Q: The target is 3-hydroxyacyl-ACP dehydratase from Enterobacterales: MQIDTQNNIGMIGGNPHRFPMVLVDRIIQNDSKVITEKFVSLNDYEFRYANFTNLHEFVYPEWLVVESFFQSAGLFLNCAERDLSPYVISCKNIQFQRAIIAGEIIQHHVFLDVQKDSFIIVSGKSKVCEETVVSYQQVWLGFQQRESQHG

The starting minibinder is: MKVKVKIKSFHAPFMVMYELSKLFSREEQREILVNMLEAMDENRLSGGKPVTRTLKFPKSGKSLTFTIE

This is the structural model for those sequences.
Amino acid sequence: MQIDTQNNIGMIGGNPHRFPMVLVDRIIQNDSKVITEKFVSLNDYEFRYANFTNLHEFVYPEWLVVESFFQSAGLFLNCAERDLSPYVISCKNIQFQRAIIAGEIIQHHVFLDVQKDSFIIVSGKSKVCEETVVSYQQVWLGFQQRESQHG
Amino acid sequence: MKVKVKIKSFHAPFMVMYELSKLFSREEQREILVNMLEAMDENRLSGGKPVTRTLKFPKSGKSLTFTIE
Repeated sequence: MQIDTQNNIGMIGGNPHRFPMVLVDRIIQNDSKVITEKFVSLNDYEFRYANFTNLHEFVYPEWLVVESFFQSAGLFLNCAERDLSPYVISCKNIQFQRAIIAGEIIQHHVFLDVQKDSFIIVSGKSKVCEETVVSYQQVWLGFQQRESQHG
Repeated sequence: MKVKVKIKSFHAPFMVMYELSKLFSREEQREILVNMLEAMDENRLSGGKPVTRTLKFPKSGKSLTFTIE
């Protein structure tokens, strides 16, 4: 089996986020459309205090699903090649359909709707087994000079 | 419990949510996230004027005030 490190590891390395905040595990497509995956593992940092007898403790936080989508959308900005850091300017009309639990794989589908010199606007969906679990109508992303990671 | 937070407009909302997630339930966290993103949009549309929001959570008796600036 040959693993394509350019699609999985290299793209993660271009992401300015680091542990525990690397929330894109695999890049499926990165061209006119971005498709990524986040694996929600029992061993994810968010579950570090979870008690296995309380299954409700393994519900993945919605804000982490959203942040994972934002990191995926940031791939349109090519920040690693430009020595820049992406950031979210604003987001409108996030719709949550159901909770996501450990053992599920979140697949983000990101569509580039507007591209300008200083920002982009994207829309998209986060899916589990082809079921839409979060929808994003309008996400504005910009970039700035890359800050030090020493902090 | 009353929590007050100041958020610089260029800081990722994620880091703020990380700390707040320790203090608020999952349901409260959704409300906080949505309101924070709306306040960021308002801050952008105003050309950077500070935006302050207060959220009150009747079930827990908690509240949160945050400012985007």

A: Every structure and binding effect discussed here is a computational prediction, not a measurement.

Q: The binder's His11 lies in a loop and has no steady target contact. How does the H11V mutant stack up against the starting design?

A: Roughly level in predicted binding. The pose shifts, but valine finds no steady contact either. The starting design remains the running best.

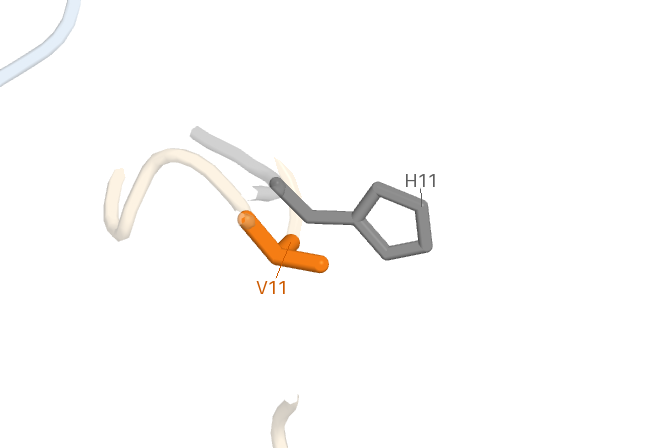
H11V, with the old side chain gray and the new one orange; target residues, blue in other close-ups, are too distant to draw. Only one of the repeated predictions is pictured each time, with dashes for its possible hydrogen bonds; a bond that most other predictions lack is treated as absent in the text.

Q: Consider L23N in the binder's first helix, where Leu23 has no lasting contact with the target. Does it raise, lower, or preserve binding?

A: It is predicted to preserve it, and the swap is not kept. Asn23 also lacks a partner. In a shifted pose, binder Met15 meets target Met21, while binder Asp41 loses its salt bridge to target Lys92.

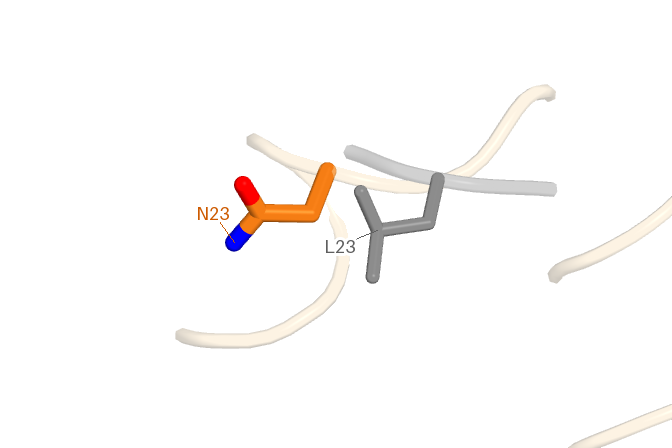
L23N, with no target residue near enough to show.

Q: Next come S21I, Q29F, R30T and L33M together. Binder Ser21, in the first helix, and Gln29 and Leu33, in the second, lie against target Trp63, with Gln29 hydrogen-bonding to it. Leu33 also touches target Val66, while binder Arg30 meets target Phe96 and forms a salt bridge with Glu62. Does this mutant retain, exceed, or fall short of the running best's binding?

A: It is predicted to fall short, and cannot be placed reliably on the target. Losing the hydrogen bond and salt bridge may contribute, but no single swap can be blamed.

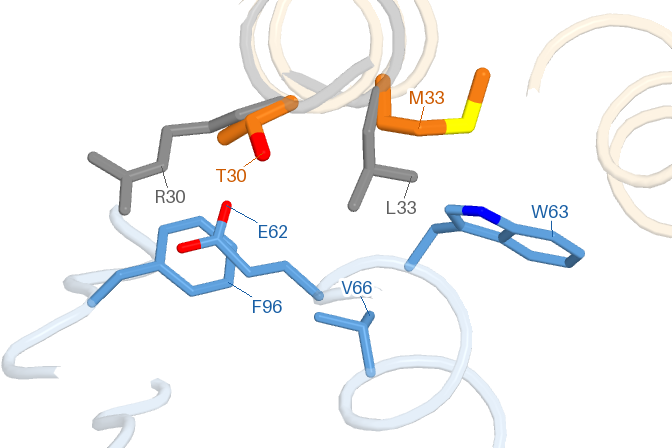
R30T and L33M laid onto the earlier pose, beside target Glu62, Trp63, Val66 and Phe96.

Q: Val34, in the binder's second helix, only grazes target Phe96. How does binding shift, if at all, with V34I?

A: Predicted binding doesn't shift, so valine stays. Despite its extra carbon, isoleucine makes no steady contact, suggesting a peripheral position.

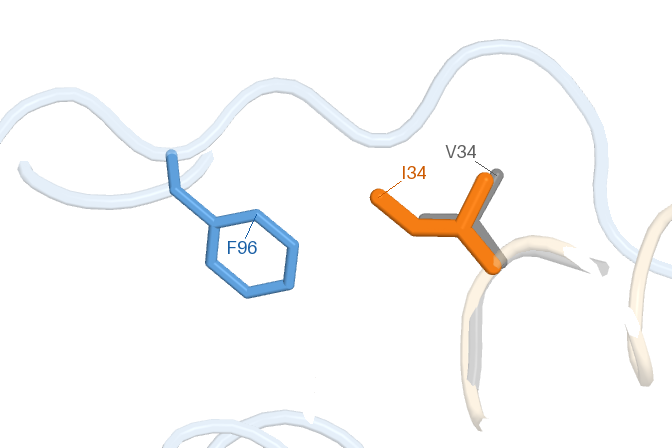
V34I beside target Phe96.

Q: Now take F10N, A12S, M15S and R44F. In the binder, loop residue Phe10 brushes target Gln144, while loop Ala12 and first-helix Met15 lack steady contacts. Second-helix Arg44 rests on target Ile89 and Trp140, near the similarly charged Lys92. Does this set leave binding unchanged?

A: No, predicted binding goes up, and all four swaps enter the running best. In a shifted pose, Phe44 covers target Ile89, Ser90 and Trp140, and Asn10 touches target Tyr87 and hydrogen-bonds to Gln144. Ser12 skims target Glu67 and Tyr87, while Ser15 has no steady partner. Replacing a repelled charge with a ring plausibly helps, though the swaps are not separated here.

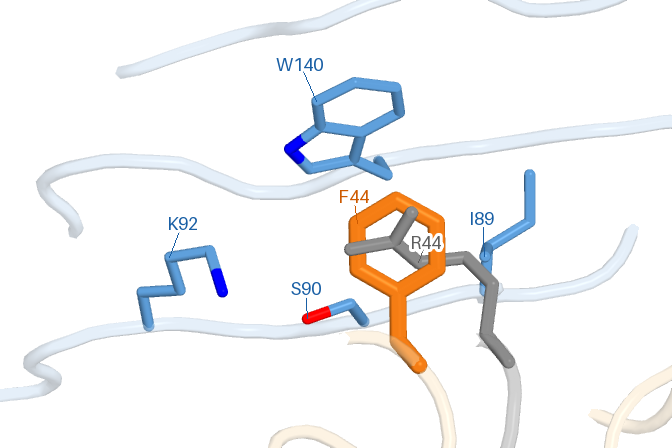
R44F among target Ile89, Ser90, Lys92 and Trp140.

Q: F44L takes that new ring away from target Ile89, Ser90 and Trp140. How does it compare with the running best?

A: Behind it in predicted binding. Leucine holds on to Ile89 alone, so being hydrophobic seems insufficient. A broad, flat side chain probably spans this patch better.

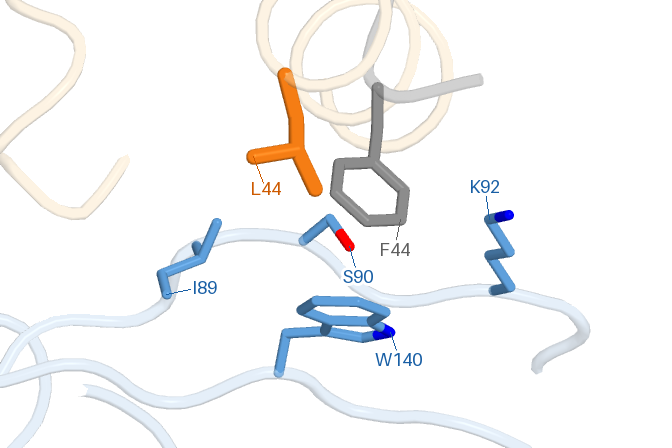
F44L with target Ile89, Ser90, Lys92 and Trp140.

Q: Consider F14S, Y18I, Q29N and L37Q. On the binder's first helix, Phe14 touches target Met21, Leu23, Trp63, Leu64 and Glu67, and Tyr18 touches target Met21, Tyr45 and Trp63. On the second, Gln29 hydrogen-bonds to target Trp63, and Leu37 grazes target Cys91 and Ile94. Is binding raised, lowered, or preserved?

A: Lowered sharply in the prediction, with no dependable pose. The combination likely strips away too much nonpolar surface, though each swap's share is unknown.

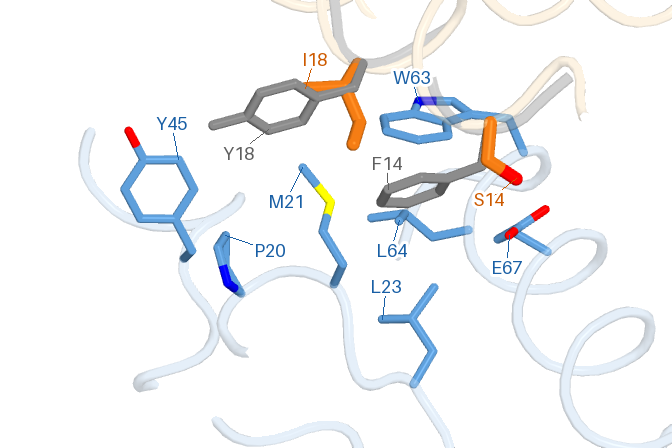
F14S and Y18I laid onto the earlier pose, near target Met21, Tyr45, Trp63 and Glu67.

Q: F14D alone replaces the binder ring lying among target Met21, Leu23, Trp63, Leu64 and Glu67. Does it retain, exceed, or fall short of the running best's binding?

A: It is computed to fall short. Aspartate gains a hydrogen bond to target His17 but loses Leu23, Trp63 and Leu64, and puts a negative charge near Glu67. Lost packing and repulsion probably outweigh the new bond.

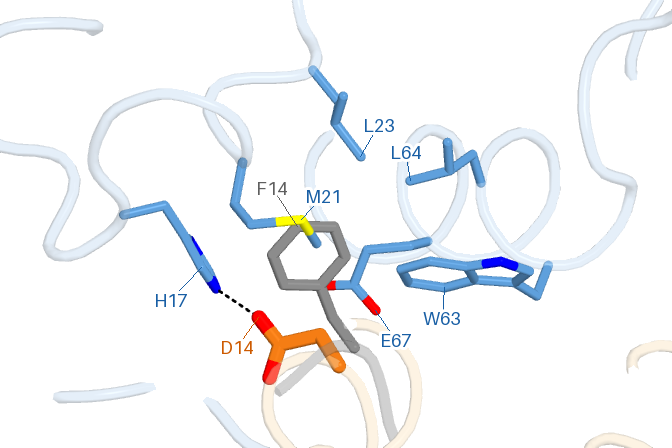
F14D near target His17, Met21, Trp63 and Glu67.

Q: Binder Tyr18 sits against target Met21, Tyr45 and Trp63. Can you tell me how binding shifts with Y18L?

A: No shift is predicted, and tyrosine stays. Leucine reaches the same residues, suggesting that nonpolar bulk matters more here than the ring or its hydroxyl.

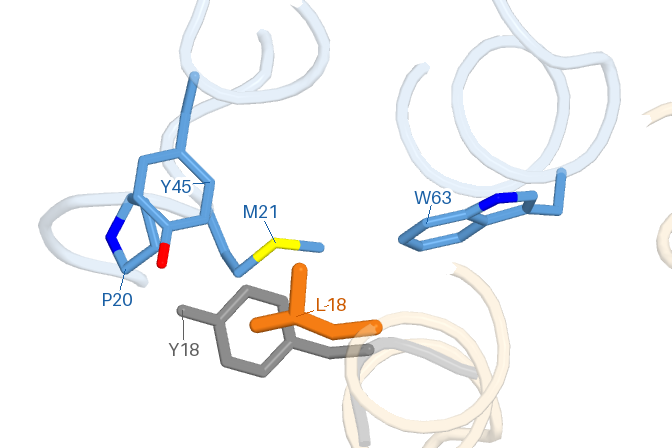
Y18L with target Pro20, Met21, Tyr45 and Trp63.

Q: Back to binder Phe44, on target Ile89, Ser90 and Trp140. Does F44H leave binding unchanged?

A: Yes, about unchanged as modelled, so phenylalanine stays. The pose moves, but histidine keeps the contacts that leucine loses, supporting the idea that a flat ring suits this spot.

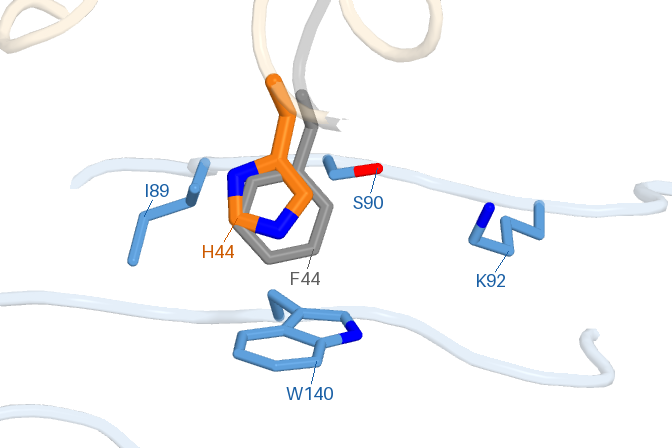
F44H beside target Ile89, Ser90, Lys92 and Trp140.

Q: Arg26, in the binder's second helix, hydrogen-bonds to the backbone of target Glu46 and Val59 and leans on Pro61. How does R26M stack up against the running best?

A: Roughly level in the prediction, and it is not kept. Methionine lies against Val59 and Pro61 in a shifted pose, and binder Tyr18 gains a hydrogen bond to target Tyr45. These may offset the lost bonds.

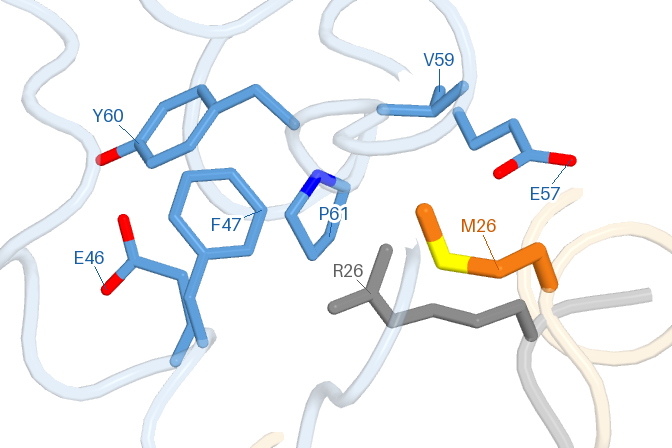
R26M near target Glu46, Val59 and Pro61.

Q: Consider F14Y, adding a hydroxyl to the binder ring that meets target Met21, Leu23, Trp63, Leu64 and Glu67. Does it raise, lower, or preserve binding?

A: It lowers predicted binding. Tyrosine touches the same residues, so the contacts don't explain the drop. One possibility is the cost of partly burying an unpaired hydroxyl.

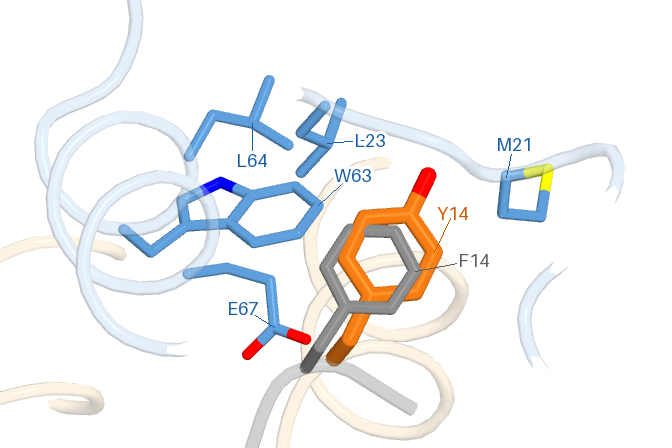
F14Y among target Met21, Leu23, Trp63, Leu64 and Glu67.

Q: Binder Leu37 only brushes target Cys91 and Ile94. Does L37K retain, exceed, or fall short of the running best's binding?

A: It is predicted to fall far short, and no trustworthy pose emerges. Leucine's light contacts give little warning, but this largely nonpolar area may be a costly place to bury a charge.

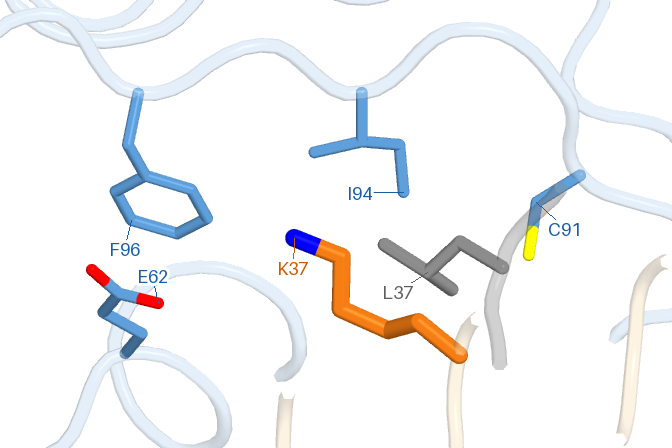
L37K with target Glu62, Cys91, Ile94 and Phe96.

Q: Binder Arg30 lies against target Glu62 and forms a salt bridge with it. Which way, if any, does R30L shift binding?

A: Downward, by prediction. Leucine touches target Glu62 and Phe96 in an altered pose, but that packing apparently cannot replace the charge pairing.

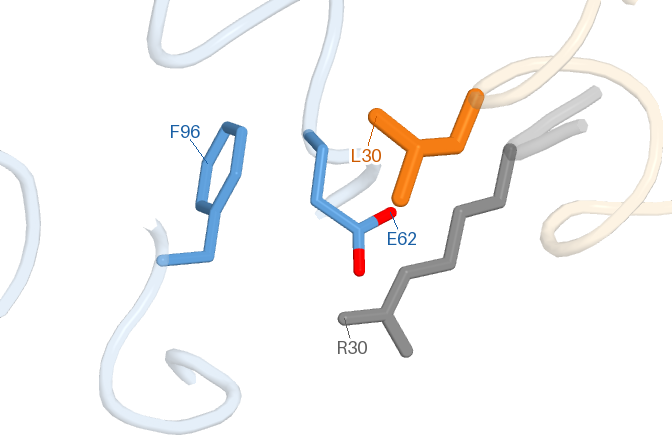
R30L beside target Glu62 and Phe96.

Q: Met40, in the binder's second helix, rests on target Val88. Does M40I leave binding unchanged?

A: No, computed binding goes up, making this the running best. Isoleucine still rests on Val88, but the pose shifts. Binder Phe14 gains target Val66 and Phe70 while losing Leu64, and binder Asn10 gains a backbone hydrogen bond to target Gln144. The stiffer, branched side chain may fit more snugly. F44H shows similar changes elsewhere without improving, so those alone don't explain the gain.

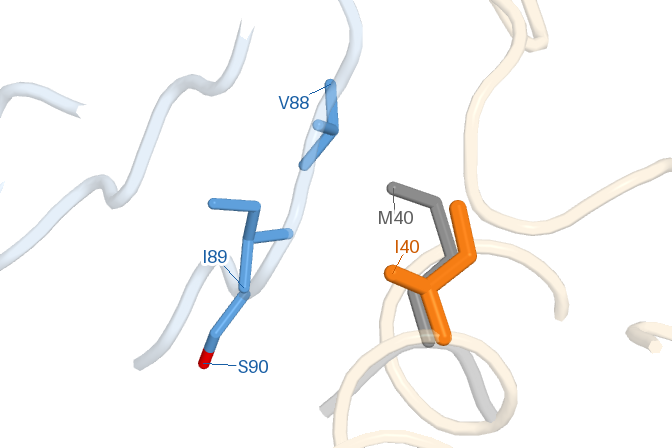
M40I with target Val88, Ile89 and Ser90.

Q: Next are F14R, M17G, Q29R and L33Y. The binder's Phe14, first-helix Met17, Gln29 and Leu33 all touch target Trp63. Phe14 also meets target Val66, Glu67 and Phe70, and Leu33 meets target Glu62. How does this mutant compare with the running best?

A: Far behind in predicted binding, with no reliable placement. Together the swaps probably dismantle the cradle around Trp63, and glycine may also loosen the helix.

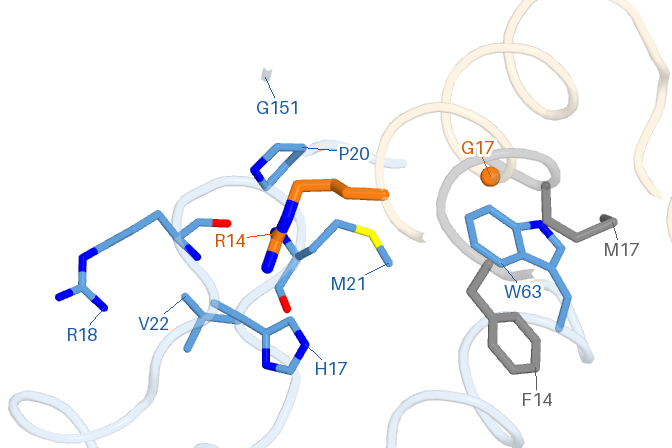
F14R and M17G laid onto the earlier pose, near target His17, Arg18, Met21 and Trp63.

Q: Consider L33M alone, where the binder's leucine touches target Glu62 and Trp63. Does it raise, lower, or preserve binding?

A: It is expected to lower it. Methionine keeps those partners and adds target Val66 and Phe96. Binder Asp41 regains its salt bridge to target Lys92, while binder Asn10 loses its backbone bond. The contacts give no clear explanation, though ordering a more flexible side chain may carry a cost.

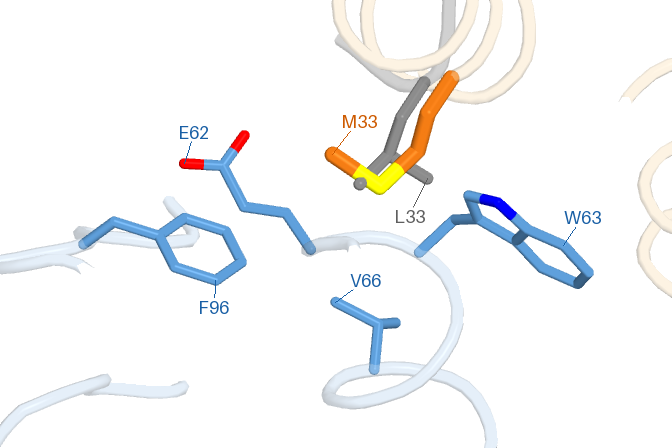
L33M among target Glu62, Trp63, Val66 and Phe96.

Q: Asp41, in the binder's second helix, hydrogen-bonds to target Ser90 and touches Lys92. Does D41T retain, exceed, or fall short of the running best's binding?

A: It is predicted to exceed it, and the swap is carried forward. Threonine nestles against Ser90 and Lys92 and hydrogen-bonds to the backbone of target Cys91. A small hydroxyl-bearing side chain seems to suit this stretch better than an acid, despite the nearby lysine.

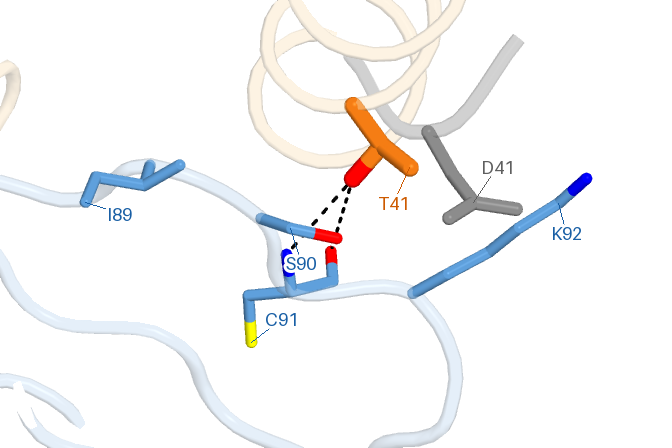
D41T beside target Ile89, Ser90, Cys91 and Lys92.

Q: Take K6H, H11R, L23I and L37F. The binder's first-strand Lys6 and helical Leu23 lack steady contacts, its His11 skims target Tyr87 and Gln144, and its Leu37 sits on target Cys91. How does binding shift, if at all?

A: Predicted binding shifts downward. His6, Arg11 and Ile23 add no contacts. Phe37 reaches target Val66, Phe70, Val88, Cys91 and Ile94, while binder Phe44 loses target Ser90. The larger ring may crowd the site, but the other swaps cannot be ruled out.

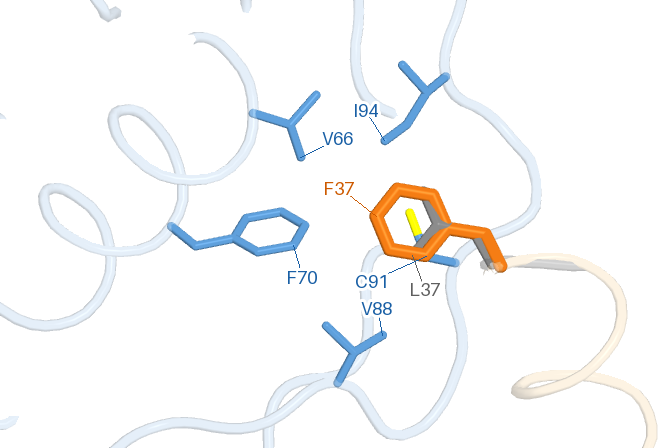
L37F among target Val66, Phe70, Val88, Cys91 and Ile94.

Q: Which design comes out best overall?

A: The one carrying F10N, A12S, M15S, M40I, D41T and R44F. It is predicted to bind far better than the start, with a confidently modelled interface: MKVKVKIKSNHSPFSVMYELSKLFSREEQREILVNMLEAITENFLSGGKPVTRTLKFPKSGKSLTFTIE

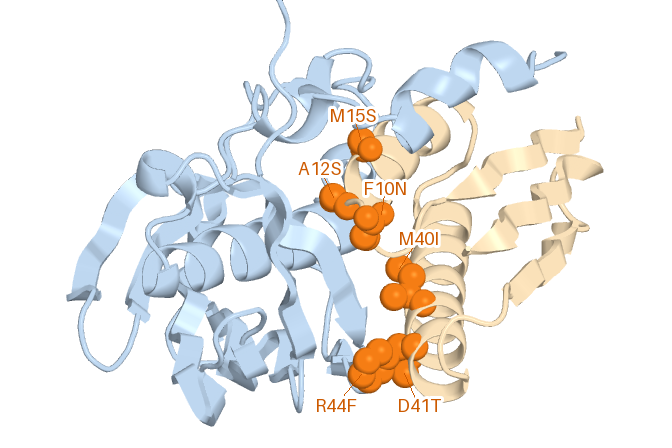
The final complex, with the target pale blue, the binder pale orange, and side chains that differ from the start as orange spheres.

Q: What does this target want from a binder?

A: The predictions favor enclosing target Trp63 with binder Met17, Tyr18, Ser21, Leu33 and a hydrogen-bonding Gln29, with Phe14 alongside on target Val66, Glu67 and Phe70. They also favor keeping binder Arg30 paired with target Glu62. Along the target's stretch from Val88 to Lys92, they favor leucine at binder position 37, isoleucine at 40, threonine at 41, and a flat ring at 44 that also reaches target Trp140. There is some latitude, since the binder tolerates leucine at 18, methionine at 26 and histidine at 44.

They disfavor aspartate or tyrosine at binder position 14, leucine at 30 or 44, and methionine at 33. The largest predicted losses come from lysine at 37 and from replacing Phe14 together with other binder residues around target Trp63.